Scientist: The target is a SUI1 domain-containing protein, and the binder is an antibody Fv.

Target: MPPQQQTAYLHRESGGRGGKVVSVVKNLILTEEDMKALAKKLKQECGTGGTVKDGMIEIQGEHRQRMAEVLRKLGYKVKIAGG

Starting Fv: VH: EVQLVESGGGLVQPGGSLRLSCAASGFTFSDSLMNWVRQAPGKGLEWVGEIEPKIVGGTTHYAESVKGRFTISRDDSKNSLYLQMNSLKTEDTAVYYCARSYFIDYDSYNEEERKFPWGQGTTVTVSS VL: DIVMTQTPLSLSVTPGQPASISCKSSQSLWLYDGKSFLNWVLQKPGQSPQRLIYEGSTRDSGVPDRFSGSGSGTDFTLKISRVEAEDVGVYYCMQTRSGLTFGQGTKLEIK

Predicted starting complex, target first:
Amino acid sequence: MPPQQQTAYLHRESGGRGGKVVSVVKNLILTEEDMKALAKKLKQECGTGGTVKDGMIEIQGEHRQRMAEVLRKLGYKVKIAGG
Amino acid sequence: EVQLVESGGGLVQPGGSLRLSCAASGFTFSDSLMNWVRQAPGKGLEWVGEIEPKIVGGTTHYAESVKGRFTISRDDSKNSLYLQMNSLKTEDTAVYYCARSYFIDYDSYNEEERKFPWGQGTTVTVSS
Amino acid sequence: DIVMTQTPLSLSVTPGQPASISCKSSQSLWLYDGKSFLNWVLQKPGQSPQRLIYEGSTRDSGVPDRFSGSGSGTDFTLKISRVEAEDVGVYYCMQTRSGLTFGQGTKLEIK
């Protein structure tokens, strides 16, 4: 699905093992190939590690604001938890 | 008209269980982040936990004081939020509110999506 | 966890006088475009909480313009330019960046 036709949801997740914080992009409708490419771009733009799991992109640390900027430039609609 | 109405509060002994319900109307419940917040007598507000919309996985998060004892669930077909409370302690005595939070939309300024209603609360008393 | 520290814990104000409440967070609440994950909530006597200010400084619908929120990062202020009798209650700052965390509350009373 093209970026302009979908909404990326951003959420901060923490706790669990080690209490680490991750920034998660949810609700993506992309091929496996496009998902990996997007994850690579987000990791590069945030300067950190990350992974693709269960149709979601996890980026280490609190980077939701930067991730939102990148996603919006790519044409995605973006919503961020915290309102 | 946006409304949240809690029910299920009552008197329970330490170690007991209780299930609270929150009925929602006037907004799209299935898209909402839902929260439980409590207030002990004479004290401030304390977050209990949240549950995401199912579209983003329905993940729950809890305050440390209730982890392992409390479980939040939702039933989108009934516009209802639930709090299952187990192994209750006297410290859990409080008025319990449900409240709706949301995902902030960068691209649209929709006032209805930014509403943050609170319920009237339901009282839980944990006492011998 | 994000800790919210609120001062003062109580205020006694003559009607028509200003009031100011400070809130500090243990972590940045920066969102974007000068907005923050910071809210102000009022609980009037015998009532449930109600939000007054969201995103740092945006007034909720129906909130009088004598209420204003300001600040950014970790330091926030709620100001009431002229306190009225209907403003009595307990004011909480509330962060929404990670769960909901509240300050201790500030009780506002009329002298």

Where do they meet?

Colleague: Along the target's strands and C-terminal tail, and against a neighbouring helix. All structures and outcomes here are computed rather than measured, so real binding may differ. Numbering is sequential along each chain. Binder residues carry HC or LC, for heavy or light chain; unprefixed residues are the target's.

Scientist: Does HC V56Q leave the target bound more firmly than the parent sequence does?

Colleague: No, just as firmly in the prediction, so the parent sequence stays. In CDR-H2, glutamine keeps valine's contacts with Y9 and K26, but trades a backbone hydrogen bond to K26 for a hydrogen bond to H11. Elsewhere, LC Q27 gains one to R12, while CDR-H3 loses bonds to G82 and V78. These changes may cancel.

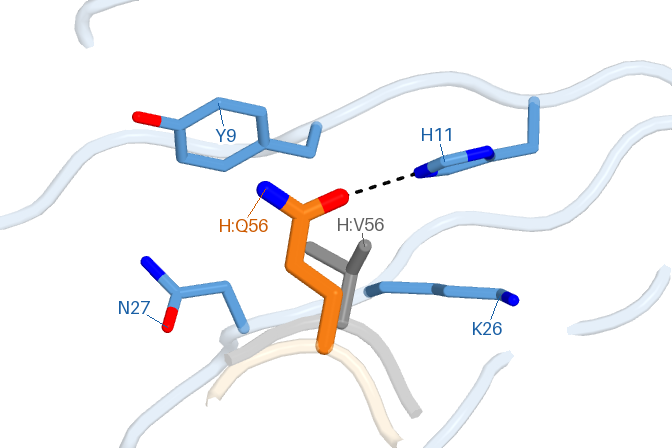
HC V56Q, with the old side chain gray, the new one orange, and target Y9, H11, K26 and N27 blue. Throughout, dashed lines are the polar contacts of just the one model drawn; the description keeps to bonds found in a majority of the models.

Scientist: Would swapping to HC E113W improve our hit?

Colleague: No, it's a predicted setback. This CDR-H3 glutamate only grazes K79, and tryptophan finds no lasting contact. Contacts elsewhere with H11, G83 and R64 disappear, although LC Q27 reaches R12. The bulky ring may unsettle the loop.

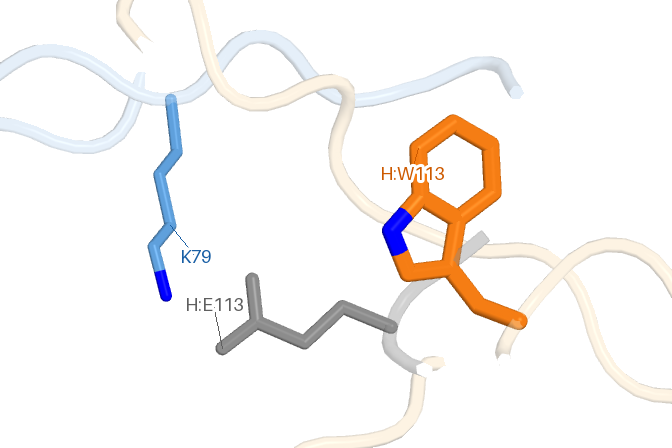
HC E113W beside target K79.

Scientist: Does HC D105E tighten or loosen the modelled complex?

Colleague: It loosens it. Aspartate in CDR-H3 rests against K79, whereas the longer glutamate forms a salt bridge with K77, and HC D107 loses its hydrogen bond to the V78 backbone. The new charge pair apparently doesn't repay the lost fit.

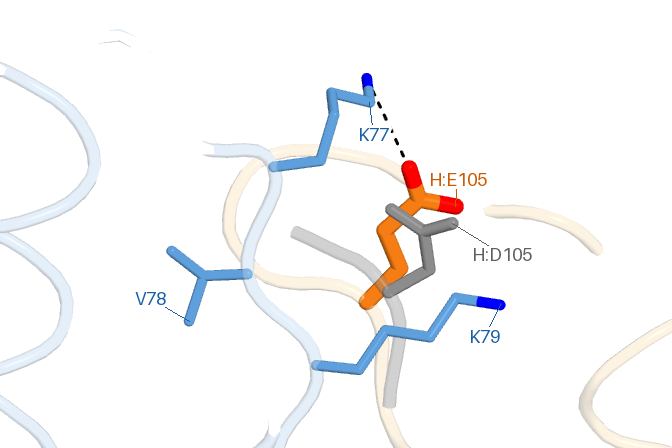
HC D105E with target K77, V78 and K79.

Scientist: Is the HC F103N/LC W30S candidate a tighter or looser binder?

Colleague: Far looser, by prediction. In the parent sequence, HC F103 in CDR-H3 nestles among Y9, K79, I80 and A81, and LC W30 in CDR-L1 hydrogen-bonds to Q65 through its backbone. With both aromatics made small and polar, the Fv can't be placed reliably, and neither substitution can be singled out.

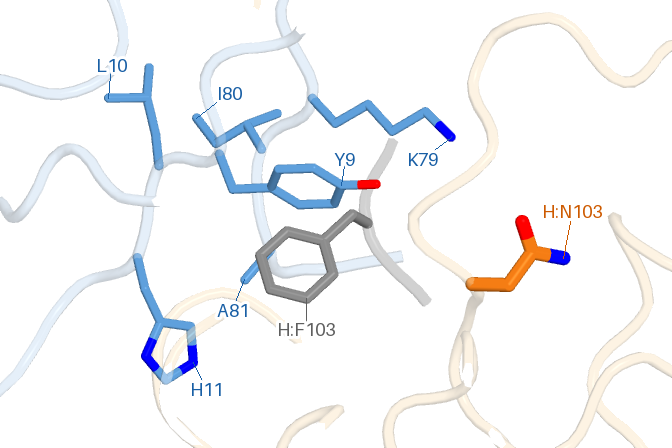
HC F103N laid onto the parent's pose, near target Y9, H11, K79, I80 and A81.

Scientist: Is HC F116Y worth synthesizing for tighter binding?

Colleague: No, it's expected to bind worse. This CDR-H3 phenylalanine lies against G83, the target's last residue, and tyrosine doesn't hold that contact. Perhaps the added hydroxyl is poorly accommodated.

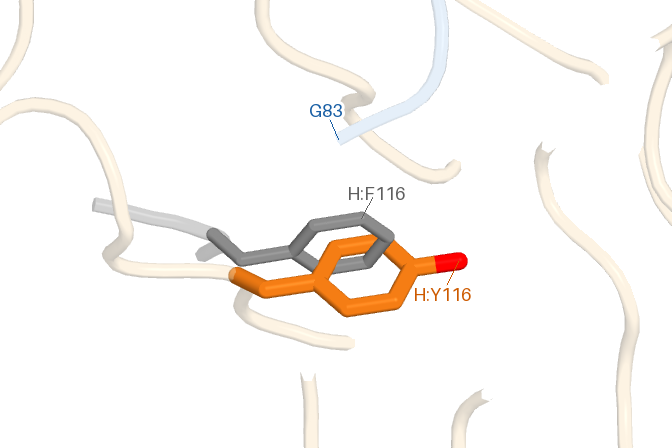
HC F116Y beside target G83.

Scientist: Does HC Y102L/HC I104N weaken or strengthen the grip?

Colleague: It greatly weakens the predicted grip, leaving no dependable arrangement. Both original CDR-H3 residues pair backbone to backbone with the target, HC Y102 with G82 and G83, and HC I104 with I80. Their side chains may brace that pairing, but the two effects aren't separable.

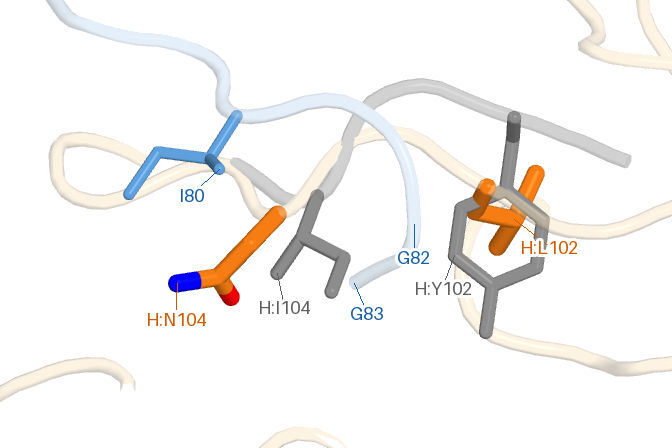
HC Y102L/HC I104N with target I80, G82 and G83.

Scientist: I'm curious whether HC V56T holds the target more firmly.

Colleague: Yes, more firmly in the model, and this becomes the parent sequence. Threonine still sits against Y9 and K26, though the backbone hydrogen bond to K26 goes. HC I55 now meets Y9, and framework residue HC H61 meets H11. Keeping valine's compact, branched shape while adding a hydroxyl may suit this partly polar patch better than the longer glutamine does.

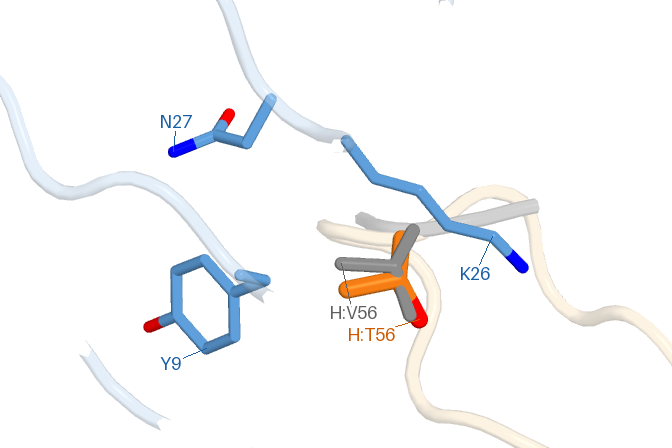
HC V56T with target Y9, K26 and N27.

Scientist: Would HC F103R/LC R97A improve on that new parent sequence?

Colleague: No, it's a large predicted setback, with no trustworthy placement. Arginine puts charge where the ring touches Y9, H11 and K79 through A81. Alanine in CDR-L3 removes a salt bridge to E62, along with a positive charge near R12 and R64. Either substitution could contribute.

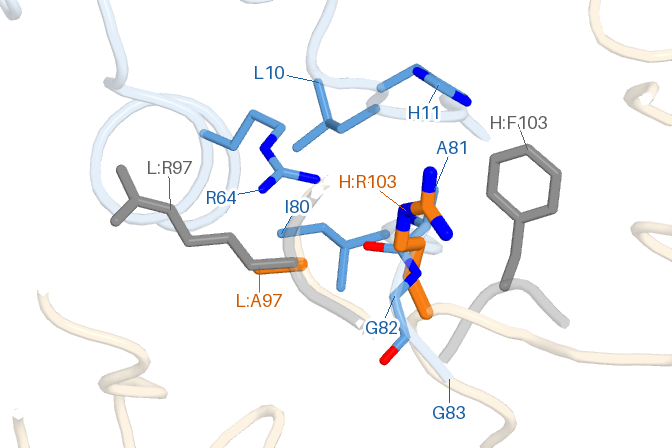
HC F103R/LC R97A laid onto the parent's pose, near target H11, R64, I80 and A81.

Scientist: In the model, does HC S101H/HC F103K tighten or loosen the complex?

Colleague: It loosens it greatly, and the modelled geometry becomes uncertain. HC S101 in CDR-H3 only brushes G83, so histidine could crowd the tail, while lysine replaces a broad ring with a flexible cation near K79. Their shares are unknown.

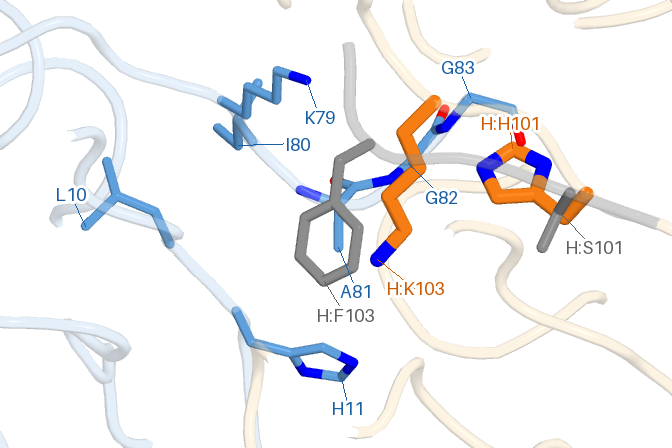
HC S101H/HC F103K laid onto the parent's pose, near target H11, K79, A81 and G83.

Scientist: Relative to the parent sequence, is HC E52T/HC F116T tighter or looser?

Colleague: Much looser, as computed. In CDR-H2, threonine still touches H11 but lacks glutamate's hydrogen bond to it and salt bridge with K26. The other threonine gives up G83. HC H61 also leaves H11, and LC W30 loses its bond to Q65, so the damage may have several sources.

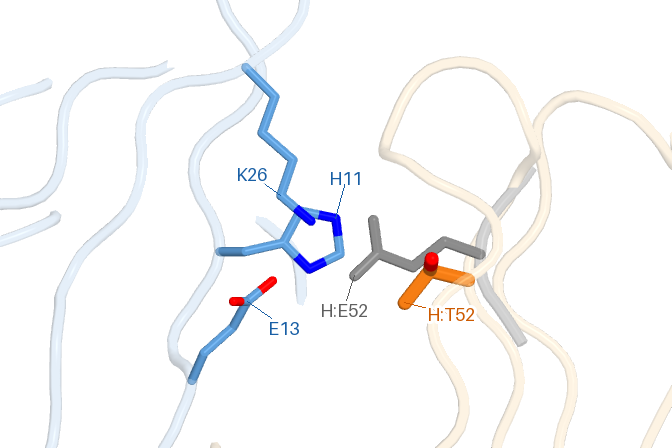
HC E52T with target H11, E13 and K26.

Scientist: If I want tighter binding, is LC S98Y worth making?

Colleague: Probably not; predicted binding looks unchanged, so it isn't kept. Serine and tyrosine at this CDR-L3 position both lean on R12. The ring seems tolerated but finds no new partner.

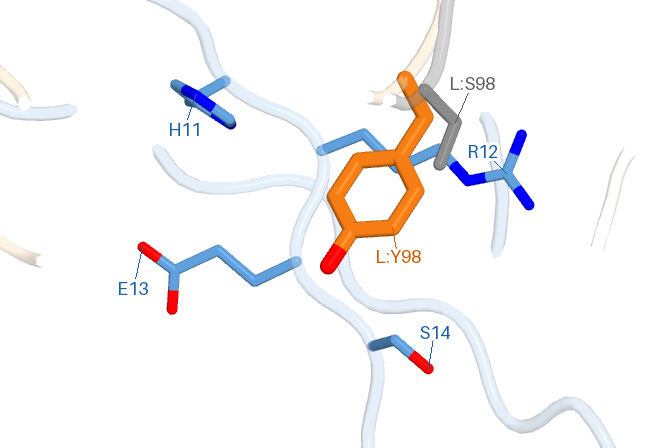
LC S98Y with target H11, R12, E13 and S14.

Scientist: Does HC F116L weaken or strengthen the hold on the target?

Colleague: It weakens the modelled hold. Leucine loses phenylalanine's contact with G83, and HC E50 and HC H61 lose interactions with H11. Since tyrosine also falls short, neither hydrophobicity nor aromaticity alone seems sufficient; the exact shape probably matters.

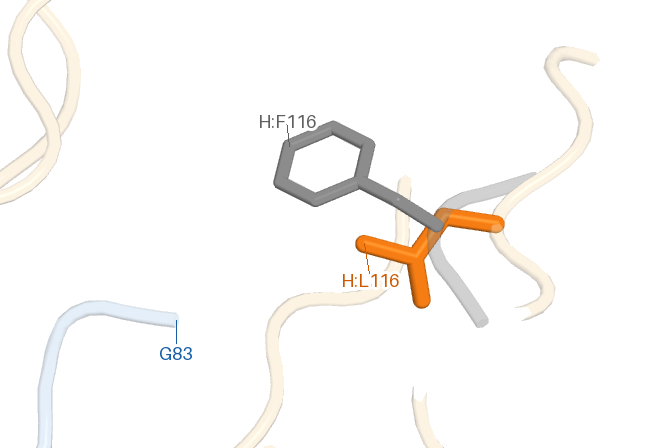
HC F116L beside target G83.

Scientist: Does HC Y102I/LC R97Y leave the target more firmly bound?

Colleague: No, far less firmly, according to the prediction. Isoleucine preserves the backbone pairing with G82 and G83. The new tyrosine lies against R12 and E62, replacing the E62 salt bridge with a hydrogen bond and dropping the backbone bond to R64. HC F116 leaves G83, and HC E50 and HC H61 lose interactions with H11. These shifts don't clearly explain so large a drop, or which substitution causes it.

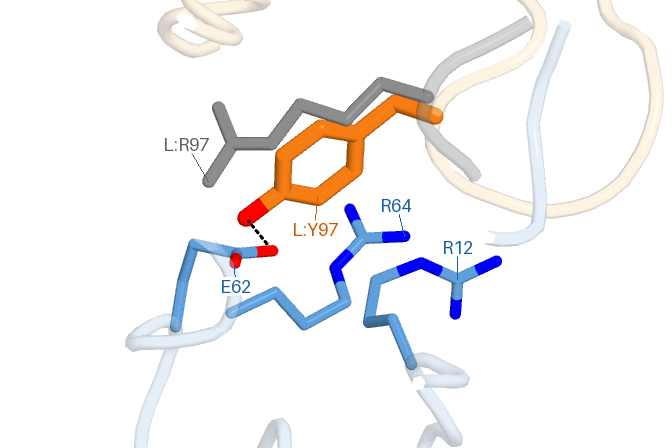
LC R97Y with target R12, E62 and R64.

Scientist: Would switching to HC F103E be an improvement?

Colleague: No, a large setback is predicted, and no convincing complex emerges. This candidate isolates the position. Glutamate probably can't replace the ring's broad contact with Y9, H11 and K79 through A81, and burying its charge would be costly even beside a lysine.

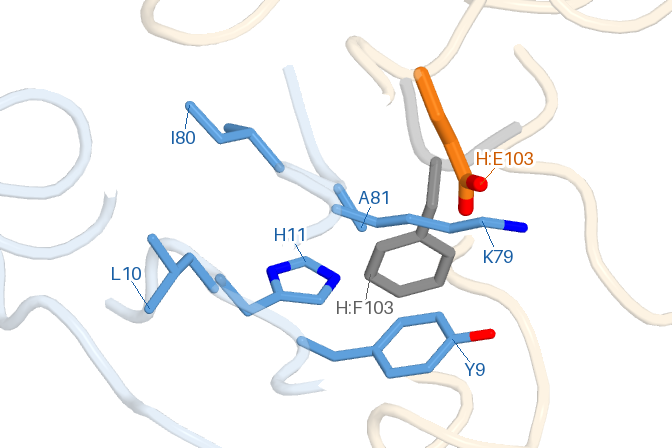
HC F103E among target Y9, H11, K79, I80 and A81.

Scientist: Does HC T56W tighten or loosen the computed complex?

Colleague: It loosens it sharply, leaving the Fv's predicted position unsettled. Threonine fits against Y9 and K26, as do valine and glutamine, so tryptophan is plausibly too bulky there.

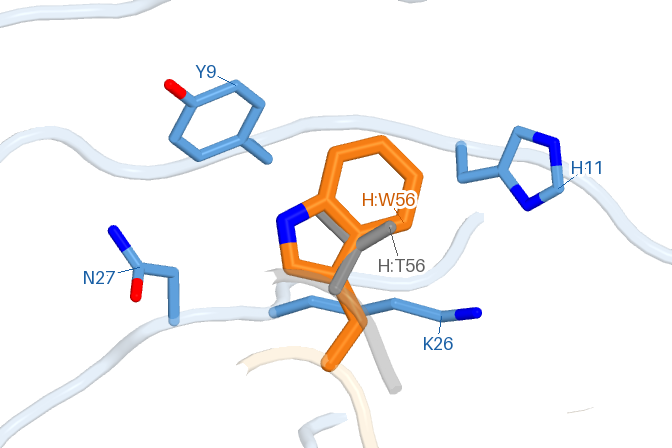
HC T56W with target Y9, H11, K26 and N27.

Scientist: Is LC R97D/LC S98Y a tighter or looser binder than the parent sequence?

Colleague: Tighter, by prediction, and both substitutions are carried forward. Arginine pairs with E62 but sits near the like charges of R12 and R64. Aspartate reverses this, forming salt bridges with both arginines at the price of lying near E62. Tyrosine touches E13 as well as R12. HC H61 shifts from H11 to E13, HC T56 gains H11 and LC L31 gains I80, while HC E50 and HC E52 lose hydrogen bonds to H11. Since LC S98Y alone is neutral, the charge reversal probably drives the gain, though the two may cooperate.

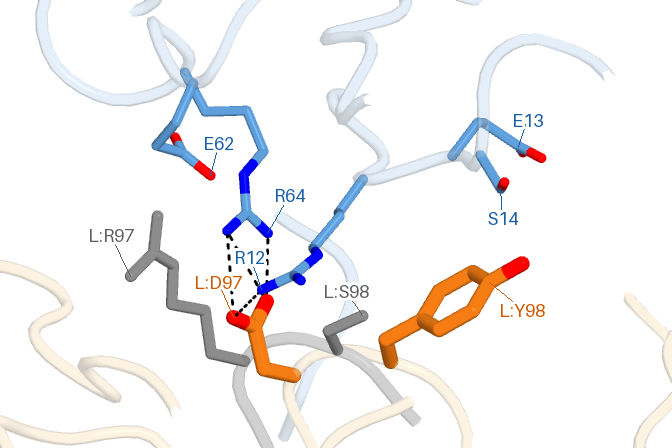
LC R97D/LC S98Y with target R12, E13, E62 and R64.

Scientist: Which design is best overall?

Colleague: The one carrying HC V56T/LC R97D/LC S98Y. It's predicted to bind far better than the starting Fv, with moderate confidence in the interface.

Final Fv: VH: EVQLVESGGGLVQPGGSLRLSCAASGFTFSDSLMNWVRQAPGKGLEWVGEIEPKITGGTTHYAESVKGRFTISRDDSKNSLYLQMNSLKTEDTAVYYCARSYFIDYDSYNEEERKFPWGQGTTVTVSS VL: DIVMTQTPLSLSVTPGQPASISCKSSQSLWLYDGKSFLNWVLQKPGQSPQRLIYEGSTRDSGVPDRFSGSGSGTDFTLKISRVEAEDVGVYYCMQTDYGLTFGQGTKLEIK

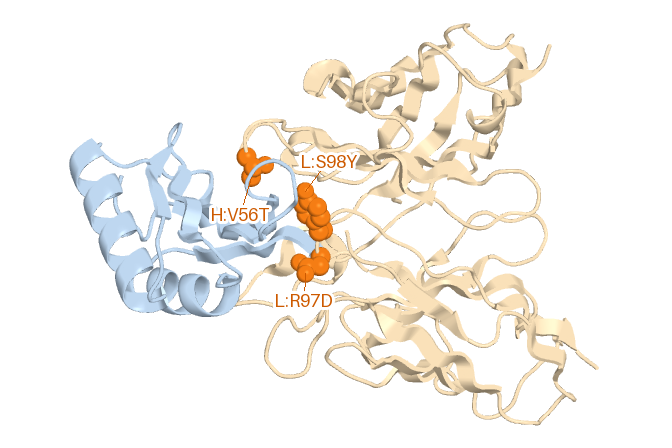
The whole final complex, target pale blue and binder pale orange, with side chains that differ from the start as orange spheres.

Scientist: So what does this target want from a binder?

Colleague: The predictions favor a CDR-H3 that pairs its backbone with the target's last strand and tail through HC Y102, HC I104 and HC Y106. They favor phenylalanine at HC 103, bridging the strands, and at HC 116, against G83, with aspartate kept at HC 105 and glutamate at HC 113.

Around that core, they favor a compact threonine at HC 56 and acidic side chains facing the target's basic ones: HC E52 at K26, HC D107 at R72, and LC D97 between R12 and R64. LC 98 accepts serine or tyrosine.

They argue against charged or small polar residues at HC 103, great bulk at HC 56, and even conservative replacements at HC 105 or HC 116. A salt bridge is best judged together with the charges around it and the packing it displaces.